Client: My target is a transcriptional repressor from Phycisphaerales, possibly a single domain of it: MRIDYHNHMAQRSRYTDEILRVVSDAGRPVSVDEIRDALRESGVGTATVYRVVNNCVEGGKLKKVELPNAAARFEPADLPHHHHFECDSCRKVYDVPGCAQGVADLAPEGFEVSQHEILLKGTCPECQEASV

My starting binder is a nanobody, numbered sequentially rather than by an antibody scheme: EVQLVESGGGLVQPGGSLRLSCTASGMIYGYYTTGWYRQAPGNQRELAATITSAGIIDYADSVKGRFTISRDKNTVYLQMNSLKPEDTAVYYCHLSLKRDGGKPTDYWGQGTQVTVSS

The two are predicted to dock like this:
């Protein structure tokens, strides 16, 4: 059997699988810094994590979550439609499953809504408990 | 509530092929790891193949190159080629869902028998 797979293989970091596992296991969107911290013992640098996650977004394995005035977060691409919550204290981001009722009604008459994104901000349960 | 229904098991000769299917009933939301574990009589249940929401695939060494896992919507498939008598086992579908950074919730199918014998 002749091996031709290297002629068609995309360049791939030795850390790609480790980074994808961190994101897959997180259960919420995570930042580059959070990924790097989870892989601290491997020695991976922040620049490498940043490059790998962006490549995974382009390759359709991850989705980038853009936040106002904050570093982006990353999550698996194969998730049902959902929205996000950002904690004002710890800056962790959480997925909010489901649909917002009535959001389409905000559009002007005759306009058809094809998508929407909602970001909630507030205090997560962990930070609420800590403030006591 | 999520329920898993397996199908596709049976009796096949060595060198034959089978395709297992597992369909999740209900709405699935969360970071998933899903796939197949197997258990031969007298042995512990072991991983055969898994796939995650980010497309990470893991195979047991004993099945690499012979088994292929894939997923389409709420159904996960295991294509089993070049079957050997050592592959005889009950195959269990597994789904692990993780939400909100919390601990995972595991779901198991009832199992489907695969028998490889002359």
């Amino acid at each position: 059997m002749r091996i031709d797979y290297h002629n068609h293989m995309a360049q791939r970091s030795r850390y790609t699988d480790e980074i994808l596992r961190v994101v897959s296991d997180a259960g919420r969107p995570v930042s580059v810094d959070e990924i790097r911290d989870a892989l601290r013992e491997s020695g991976v640098g922040t620049a490498t994590v940043y490059r790998v996650v962006n490549n995974c977004v382009e390759g359709g394995k991850l989705k980038k979550v853009e936040l106002p005035n904050a570093a982006a977060r990353f999550e698996p691409a194969d998730l049902p439609h959902h929205h996000h919550f950002e904690c004002d204290s710890c800056r962790k981001v959480y997925d909010v499953p489901g649909c917002a009722q009535g959001v389409a009604d905000l559009a002007p008459e005759g306009f058809e809504v094809s998508q929407h994104e909602i970001l909630l901000k507030g205090t997560c349960p962990e930070c609420q408990e800590a403030s006591v | 509530e999520v329920q898993l229904v397996e199908s596709g098991g049976g009796l096949v000769q060595p060198g034959g092929s089978l395709r297992l299917s597992c369909t999740a009933s209900g709405m699935i939301y969360g970071y998933y790891t899903t796939g197949w574990y197997r258990q031969a009589p007298g042995n512990q249940r072991e991983l055969a193949a898994t796939i995650t929401s980010a497309g990470i695939i893991d195979y047991a060494d004993s099945v690499k190159g012979r088994f292929t896992i894939s997923r389409d919507k709420n159904t996960v498939y295991l294509q089993m080629n070049s079957l050997k008598p050592e592959d005889t086992a009950v195959y269990y579908c597994h789904l692990s869902l993780k939400r909100d950074g919390g601990k995972p919730t595991d779901y198991w199918g009832q199992g489907t028998q695969v028998t490889v014998s002359s």

Where does it sit?

Consultant: Against the target's helical stretch from Asp17 to Ala26, the following loop at Gly27, and a neighbouring surface including Pro76, Asp95 and Pro97. Every structure and binding effect here is a computed estimate, not a measurement.

Client: The first mutant combines Y29L and G101L. Binder Tyr29 rests on target Asp95 and Pro97; Gly101 hydrogen-bonds to Gly27, backbone to backbone. Is binding poorer, as my colleague thinks?

Consultant: Yes, far poorer in the prediction, with no reliable placement. Losing the ring or crowding the backbone bond could be responsible.

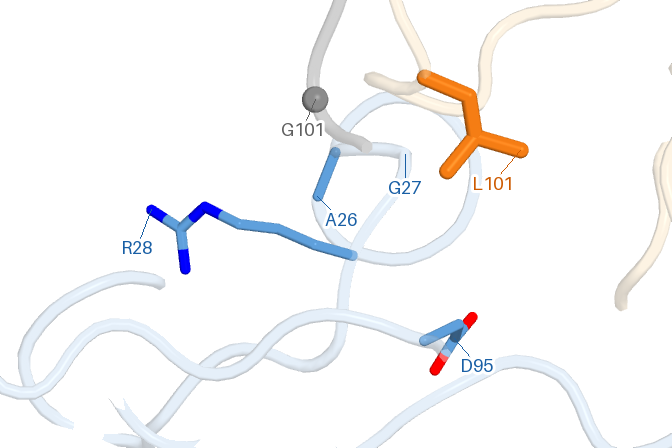
G101L overlaid on the earlier pose near Gly27 and Asp95, with old side chains gray, new ones orange and target residues blue. In every panel, a dashed line is a polar contact in that particular model; a bond that most other predictions lack is treated as absent in the text.

Client: Binder Ala54 touches target Pro76. Does A54G weaken or strengthen the grip?

Consultant: It weakens the predicted grip and leaves the pose uncertain. Glycine removes a methyl and probably loosens the loop.

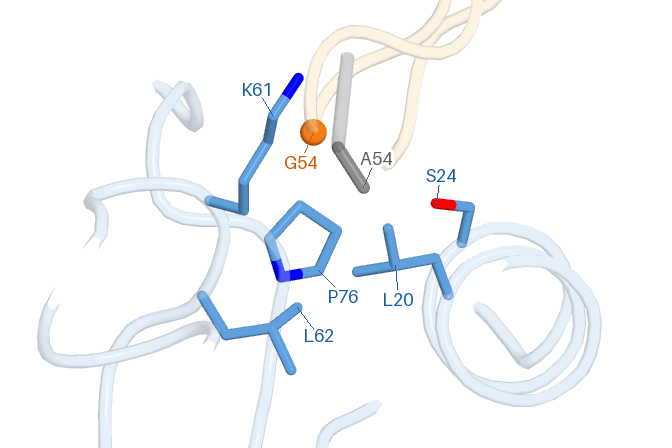
A54G near target Leu20, Ser24 and Pro76.

Client: Binder Thr52 hydrogen-bonds to target Ser24, while Arg99 grazes Gly27. Predict the consequence of T52D with R99S.

Consultant: Probably much weaker engagement, with no settled pose. A carboxylate may be costly to bury beside Ser24, but either replacement could contribute.

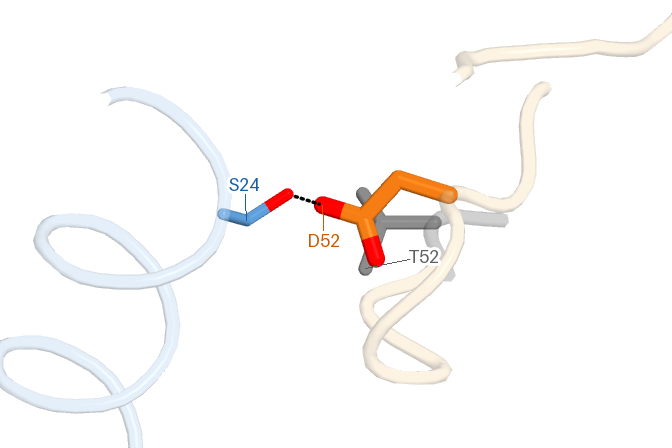
T52D beside target Ser24.

Client: Binder Tyr29 contacts Asp95 and Pro97, and Asp100 shares a backbone bond with target Gly27. Does Y29H with D100N leave binding intact?

Consultant: Yes, essentially untouched in the model. His29 retains only Pro97, and binder Tyr31 loses Ala26. Asn100 keeps the Gly27 bond, touches Tyr94 and bonds to Asp95's backbone, so gains may offset losses. The starting design stays.

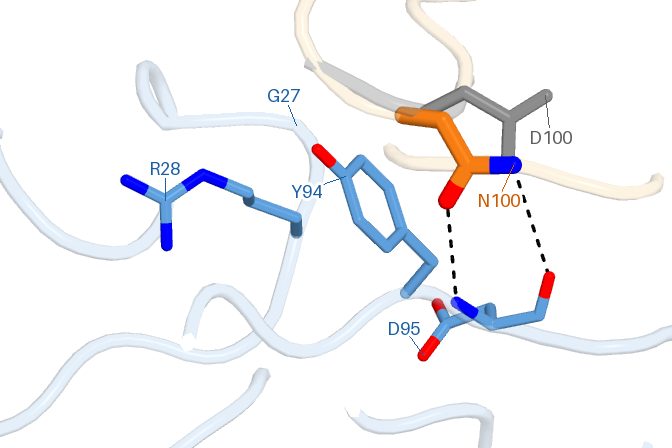
D100N near target Gly27, Tyr94 and Asp95.

Client: Binder Tyr31 nestles among target Ser24, Ala26, Gly27, Arg28, Pro76 and Leu79, hydrogen-bonding to Arg28's backbone. How's binding affected by Y31R?

Consultant: Very negatively, by prediction, and no convincing pose emerges. A flexible, charged chain probably cannot fill the ring's niche.

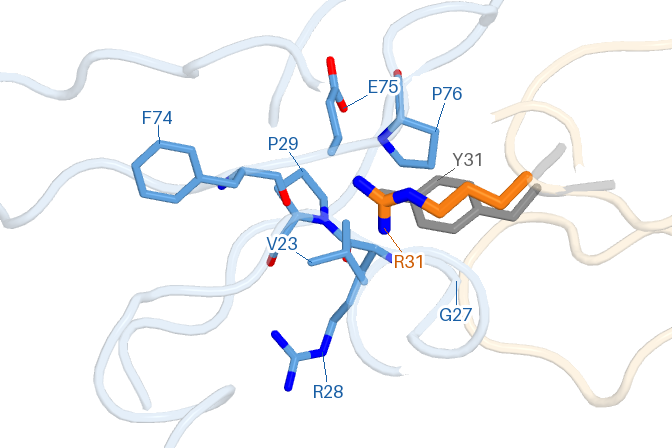
Y31R overlaid on the earlier pose near target Arg28 and Pro76.

Client: Binder Ile56 lies against target Leu20 and Arg21. My colleague expects I56W to bind more poorly. True?

Consultant: Yes, predicted binding falls sharply, without a dependable pose. Tryptophan is likely too bulky against this helix.

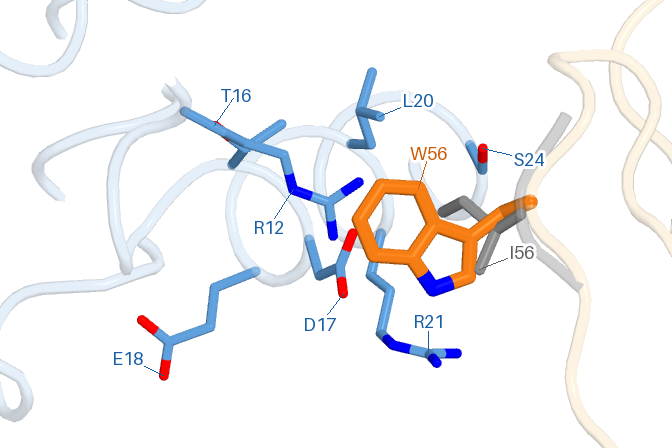
I56W overlaid on the earlier pose near target Leu20 and Arg21.

Client: Binder Tyr31 bonds to Arg28's backbone, and Ala54 meets Pro76. Does Y31F with A54W weaken or strengthen the grip?

Consultant: It greatly weakens the modelled grip, and placement is doubtful. Phenylalanine lacks the hydroxyl and tryptophan may crowd Pro76; their effects cannot be separated.

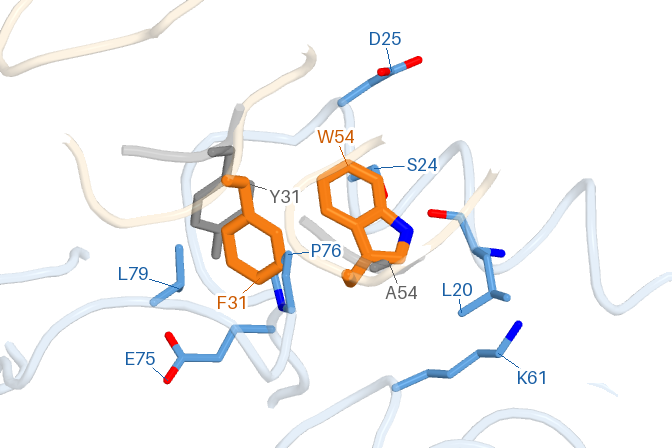
Y31F and A54W overlaid on the earlier pose near target Ser24, Pro76 and Leu79.

Client: Binder Asp58 forms a salt bridge with target Arg21. Predict the consequence of D58N.

Consultant: Probably weaker engagement. Asn58 makes no lasting target contact. It is similar in size but neutral, so the charge seems to matter.

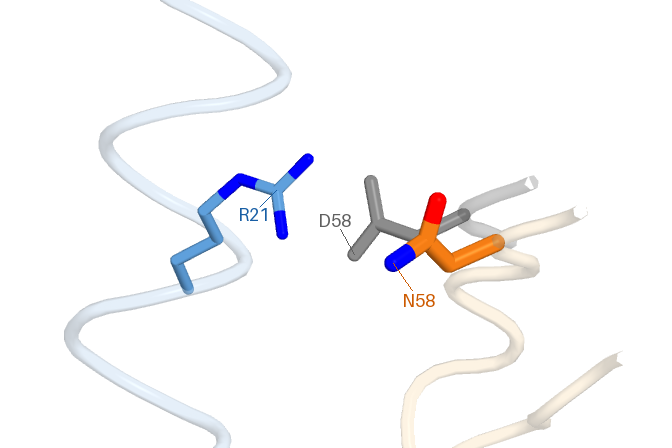
D58N beside target Arg21.

Client: Binder Tyr29 covers Asp95 and Pro97, while Tyr32 touches and hydrogen-bonds to target Asp78. Does Y29N with Y32R leave binding intact?

Consultant: No, predicted binding is badly impaired, with no trustworthy pose. Arginine might seem suited to Asp78, but the pair removes two rings, and either loss could matter.

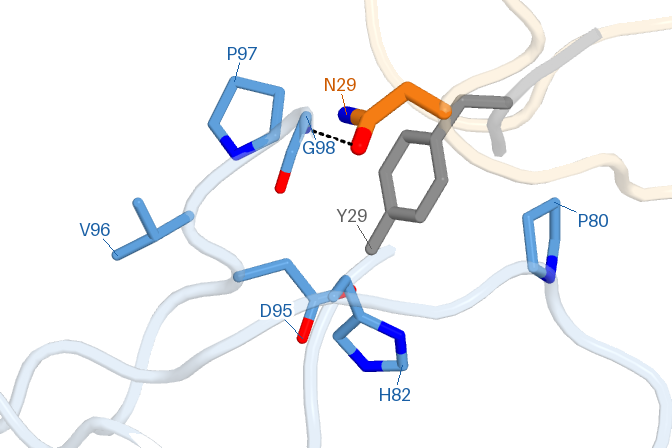
Y29N near target His82, Asp95 and Pro97.

Client: How's binding affected by Y31I, replacing the binder ring between target Arg28, Pro76 and Leu79?

Consultant: Very negatively in the prediction, which finds no secure pose. Hydrophobicity alone seems insufficient: like arginine, isoleucine lacks tyrosine's ring and hydroxyl.

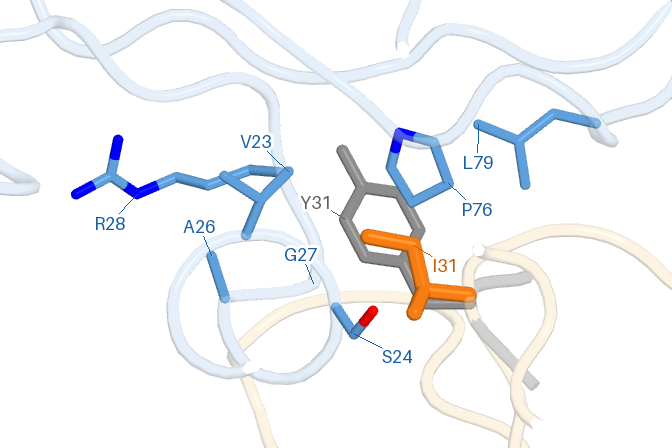
Y31I overlaid on the earlier pose near target Arg28, Pro76 and Leu79.

Client: Binder Ser53 touches target Pro76. Is my colleague right that S53A binds more poorly?

Consultant: No, it is predicted to bind more strongly and becomes the best design so far. Ala53 touches Ser24 as well as Pro76. Binder Ala54 gains Leu20 and a backbone hydrogen bond to Ser24, and Ile56 reaches Asp17, although Tyr32 leaves Asp78. Dropping the hydroxyl may let the loop settle closer to the helix.

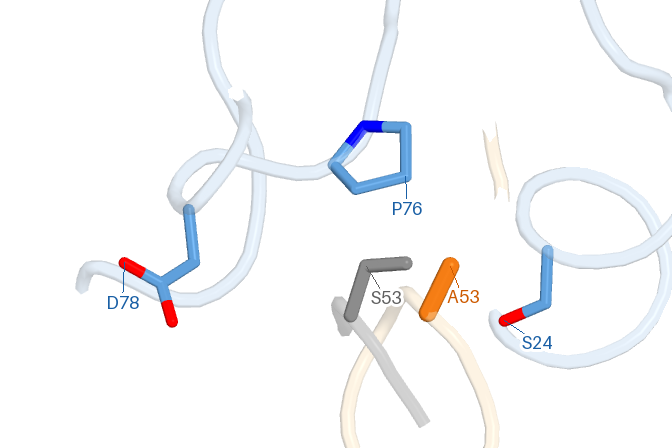
S53A near target Ser24, Pro76 and Asp78.

Client: With Ala53 kept, does I28L weaken or strengthen the grip? Binder Ile28 only brushes target Pro80.

Consultant: Neither, the computed grip is essentially unchanged, so it is not adopted. Leu28 is equally peripheral, which probably explains the tolerance, though binder Tyr29 picks up Val96.

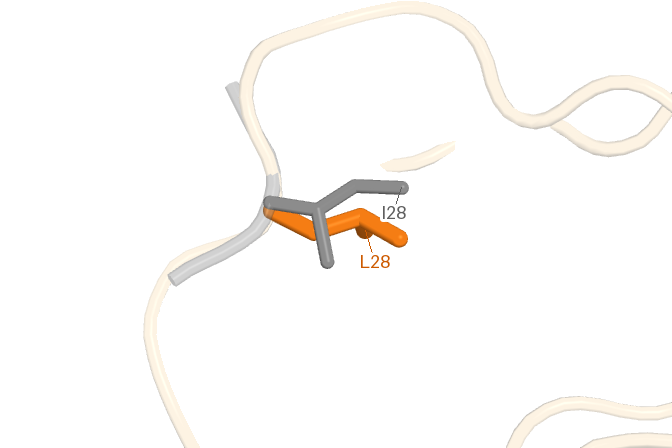
I28L, with no target residue close enough to draw.

Client: Binder Tyr31 fills its niche by Arg28; Ala54 now touches Leu20 and Pro76 and bonds to Ser24. Predict the consequence of Y31G with A54P.

Consultant: Probably far weaker engagement, with the pose unresolved. Glycine would empty the niche, and proline cannot donate a backbone hydrogen bond. Either might suffice.

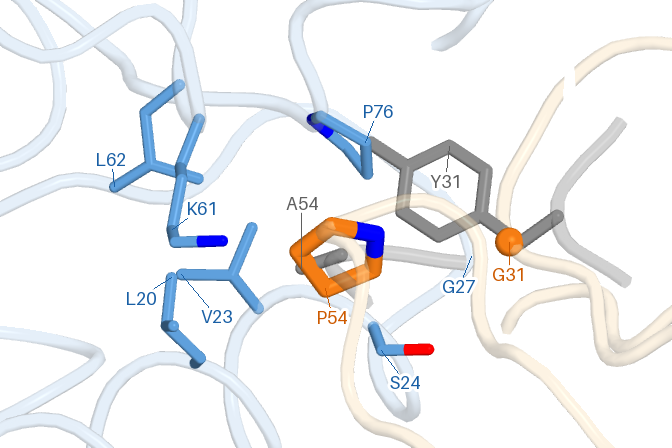
Y31G and A54P near target Ser24, Gly27 and Pro76.

Client: Binder Arg99 skims target Gly27, and Asp100 bonds to its backbone. Does R99Y with D100G leave binding intact?

Consultant: Yes, and predicted binding improves greatly, making this the best design so far. Tyr99 lies against Asp95 and Pro97 and hydrogen-bonds to Asp95's backbone. Gly100 keeps the Gly27 bond, while Gly101 loses its own. Binder Tyr29 gains Pro80 and His82, hydrogen-bonding to the latter. The added ring and a more flexible turn may cooperate, so neither takes sole credit.

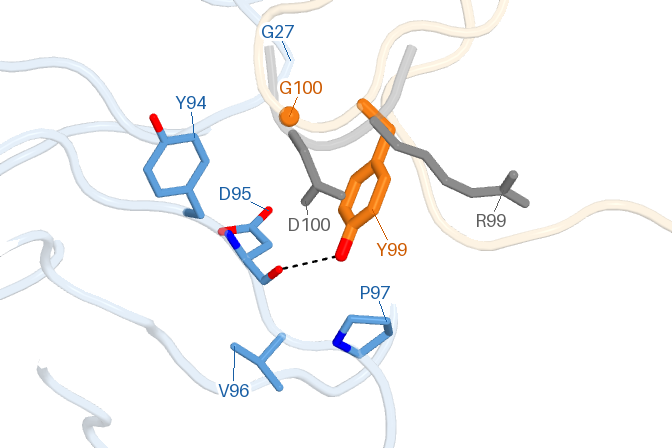
R99Y and D100G near target Gly27, Asp95 and Pro97.

Client: In that design, binder Tyr29 touches Pro80, His82, Asp95 and Pro97, hydrogen-bonding to His82 and Asp95. How's binding affected by Y29V?

Consultant: Very negatively, the model suggests, with no credible pose. Valine is presumably too short and cannot make those bonds. Of the replacements here, only histidine, another polar ring, appears in a mutant that holds level.

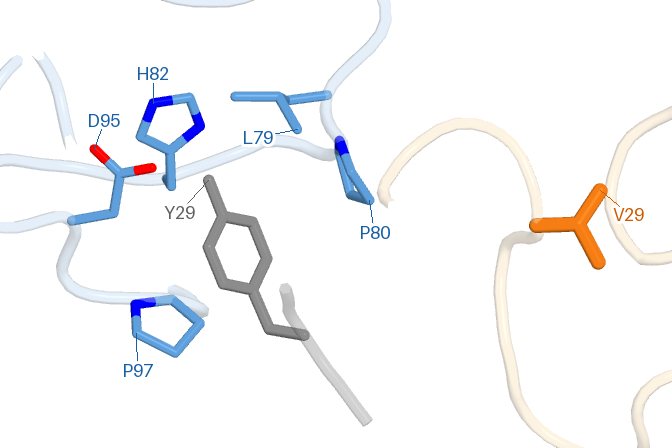
Y29V overlaid on the earlier pose near target His82, Asp95 and Pro97.

Client: Binder Tyr99 rests on Asp95 and Pro97 and bonds to Asp95's backbone. My colleague thinks Y99F binds more poorly than the best design so far. Does it?

Consultant: Yes, your colleague matches the prediction. Phe99 keeps the packing but loses the hydrogen bond, and Tyr29's bond to His82 goes too. The hydroxyl appears to steady this patch.

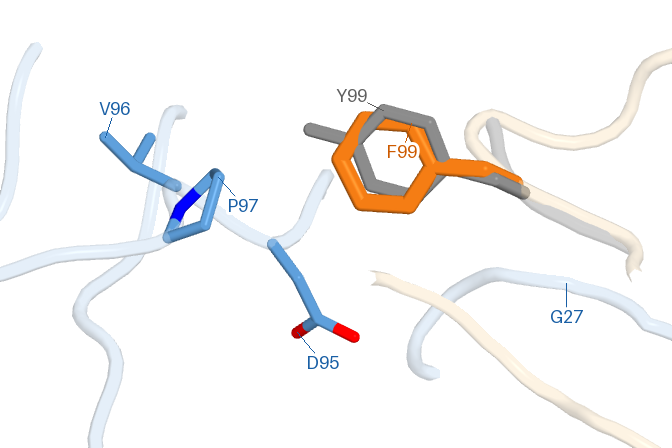
Y99F near target Asp95 and Pro97.

Client: Binder Tyr31 bonds to Arg28's backbone and Tyr99 to Asp95's. Does Y31V with Y99I weaken or strengthen the grip?

Consultant: It severely weakens the expected grip, leaving no clear pose. Both positions lose a ring and a hydroxyl, consistent with earlier mutants, though their shares are unknown.

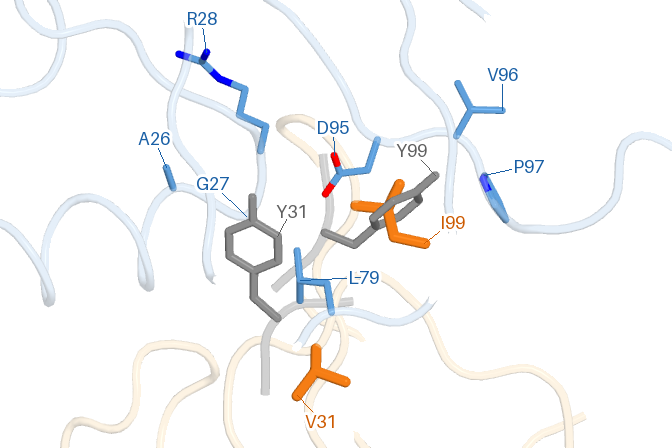
Y31V and Y99I near target Arg28, Leu79, Asp95 and Pro97.

Client: Binder Ile56 contacts target Asp17, Leu20 and Arg21. Predict the consequence of I56L.

Consultant: Probably stronger engagement, so it is kept. Leu56 touches the same residues, while binder Thr52 now packs against Ser24 and Ala54 loses Leu20. The contacts don't clearly explain the gain; leucine's branching may fit better without tryptophan's bulk.

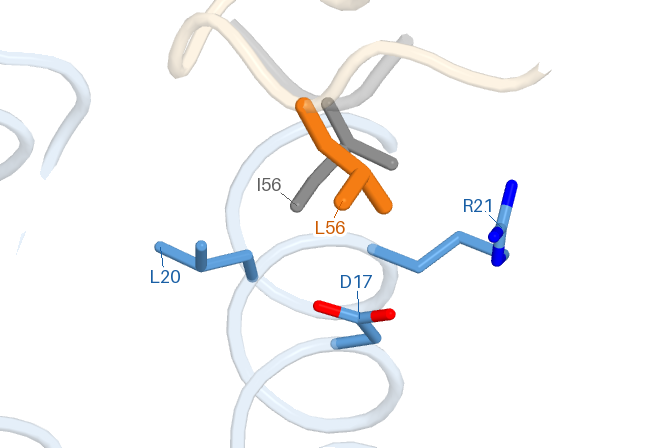
I56L against target Asp17, Leu20 and Arg21.

Client: Which design is best overall?

Consultant: That one, carrying S53A, I56L, R99Y and D100G. It is predicted to bind far better than the start, with a confidently modelled interface.

Its sequence is: EVQLVESGGGLVQPGGSLRLSCTASGMIYGYYTTGWYRQAPGNQRELAATITAAGLIDYADSVKGRFTISRDKNTVYLQMNSLKPEDTAVYYCHLSLKYGGGKPTDYWGQGTQVTVSS

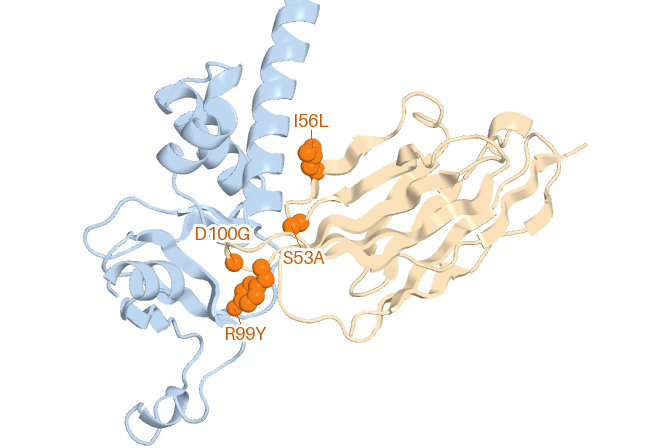
The final complex, with the target pale blue, the binder pale orange and side chains differing from the start as orange spheres.

Client: What does this target want from a binder?

Consultant: The predictions favor three tyrosines that both pack and hydrogen-bond. Binder Tyr31 occupies the niche by target Arg28, Pro76 and Leu79, while Tyr29 and Tyr99 share Asp95 and Pro97, with Tyr29 also reaching His82.

Along the helix, they favor compact binder residues: Thr52 bonding to Ser24, alanines at 53 and 54 beside Pro76, and leucine at 56 against Leu20 and Arg21. Binder Lys98 and Gly100 bond to the backbone of Asp25 and Gly27, respectively. Asp58 is preferred to asparagine in the starting design, although its salt bridge is not among the final contacts.

They argue against aliphatic residues at binder positions 29 and 31, arginine at 31, removing the hydroxyl at 99, glycine at 54 and tryptophan at 56. Aspartate at 52, and tryptophan or proline at 54, are suspect but appear only alongside other replacements.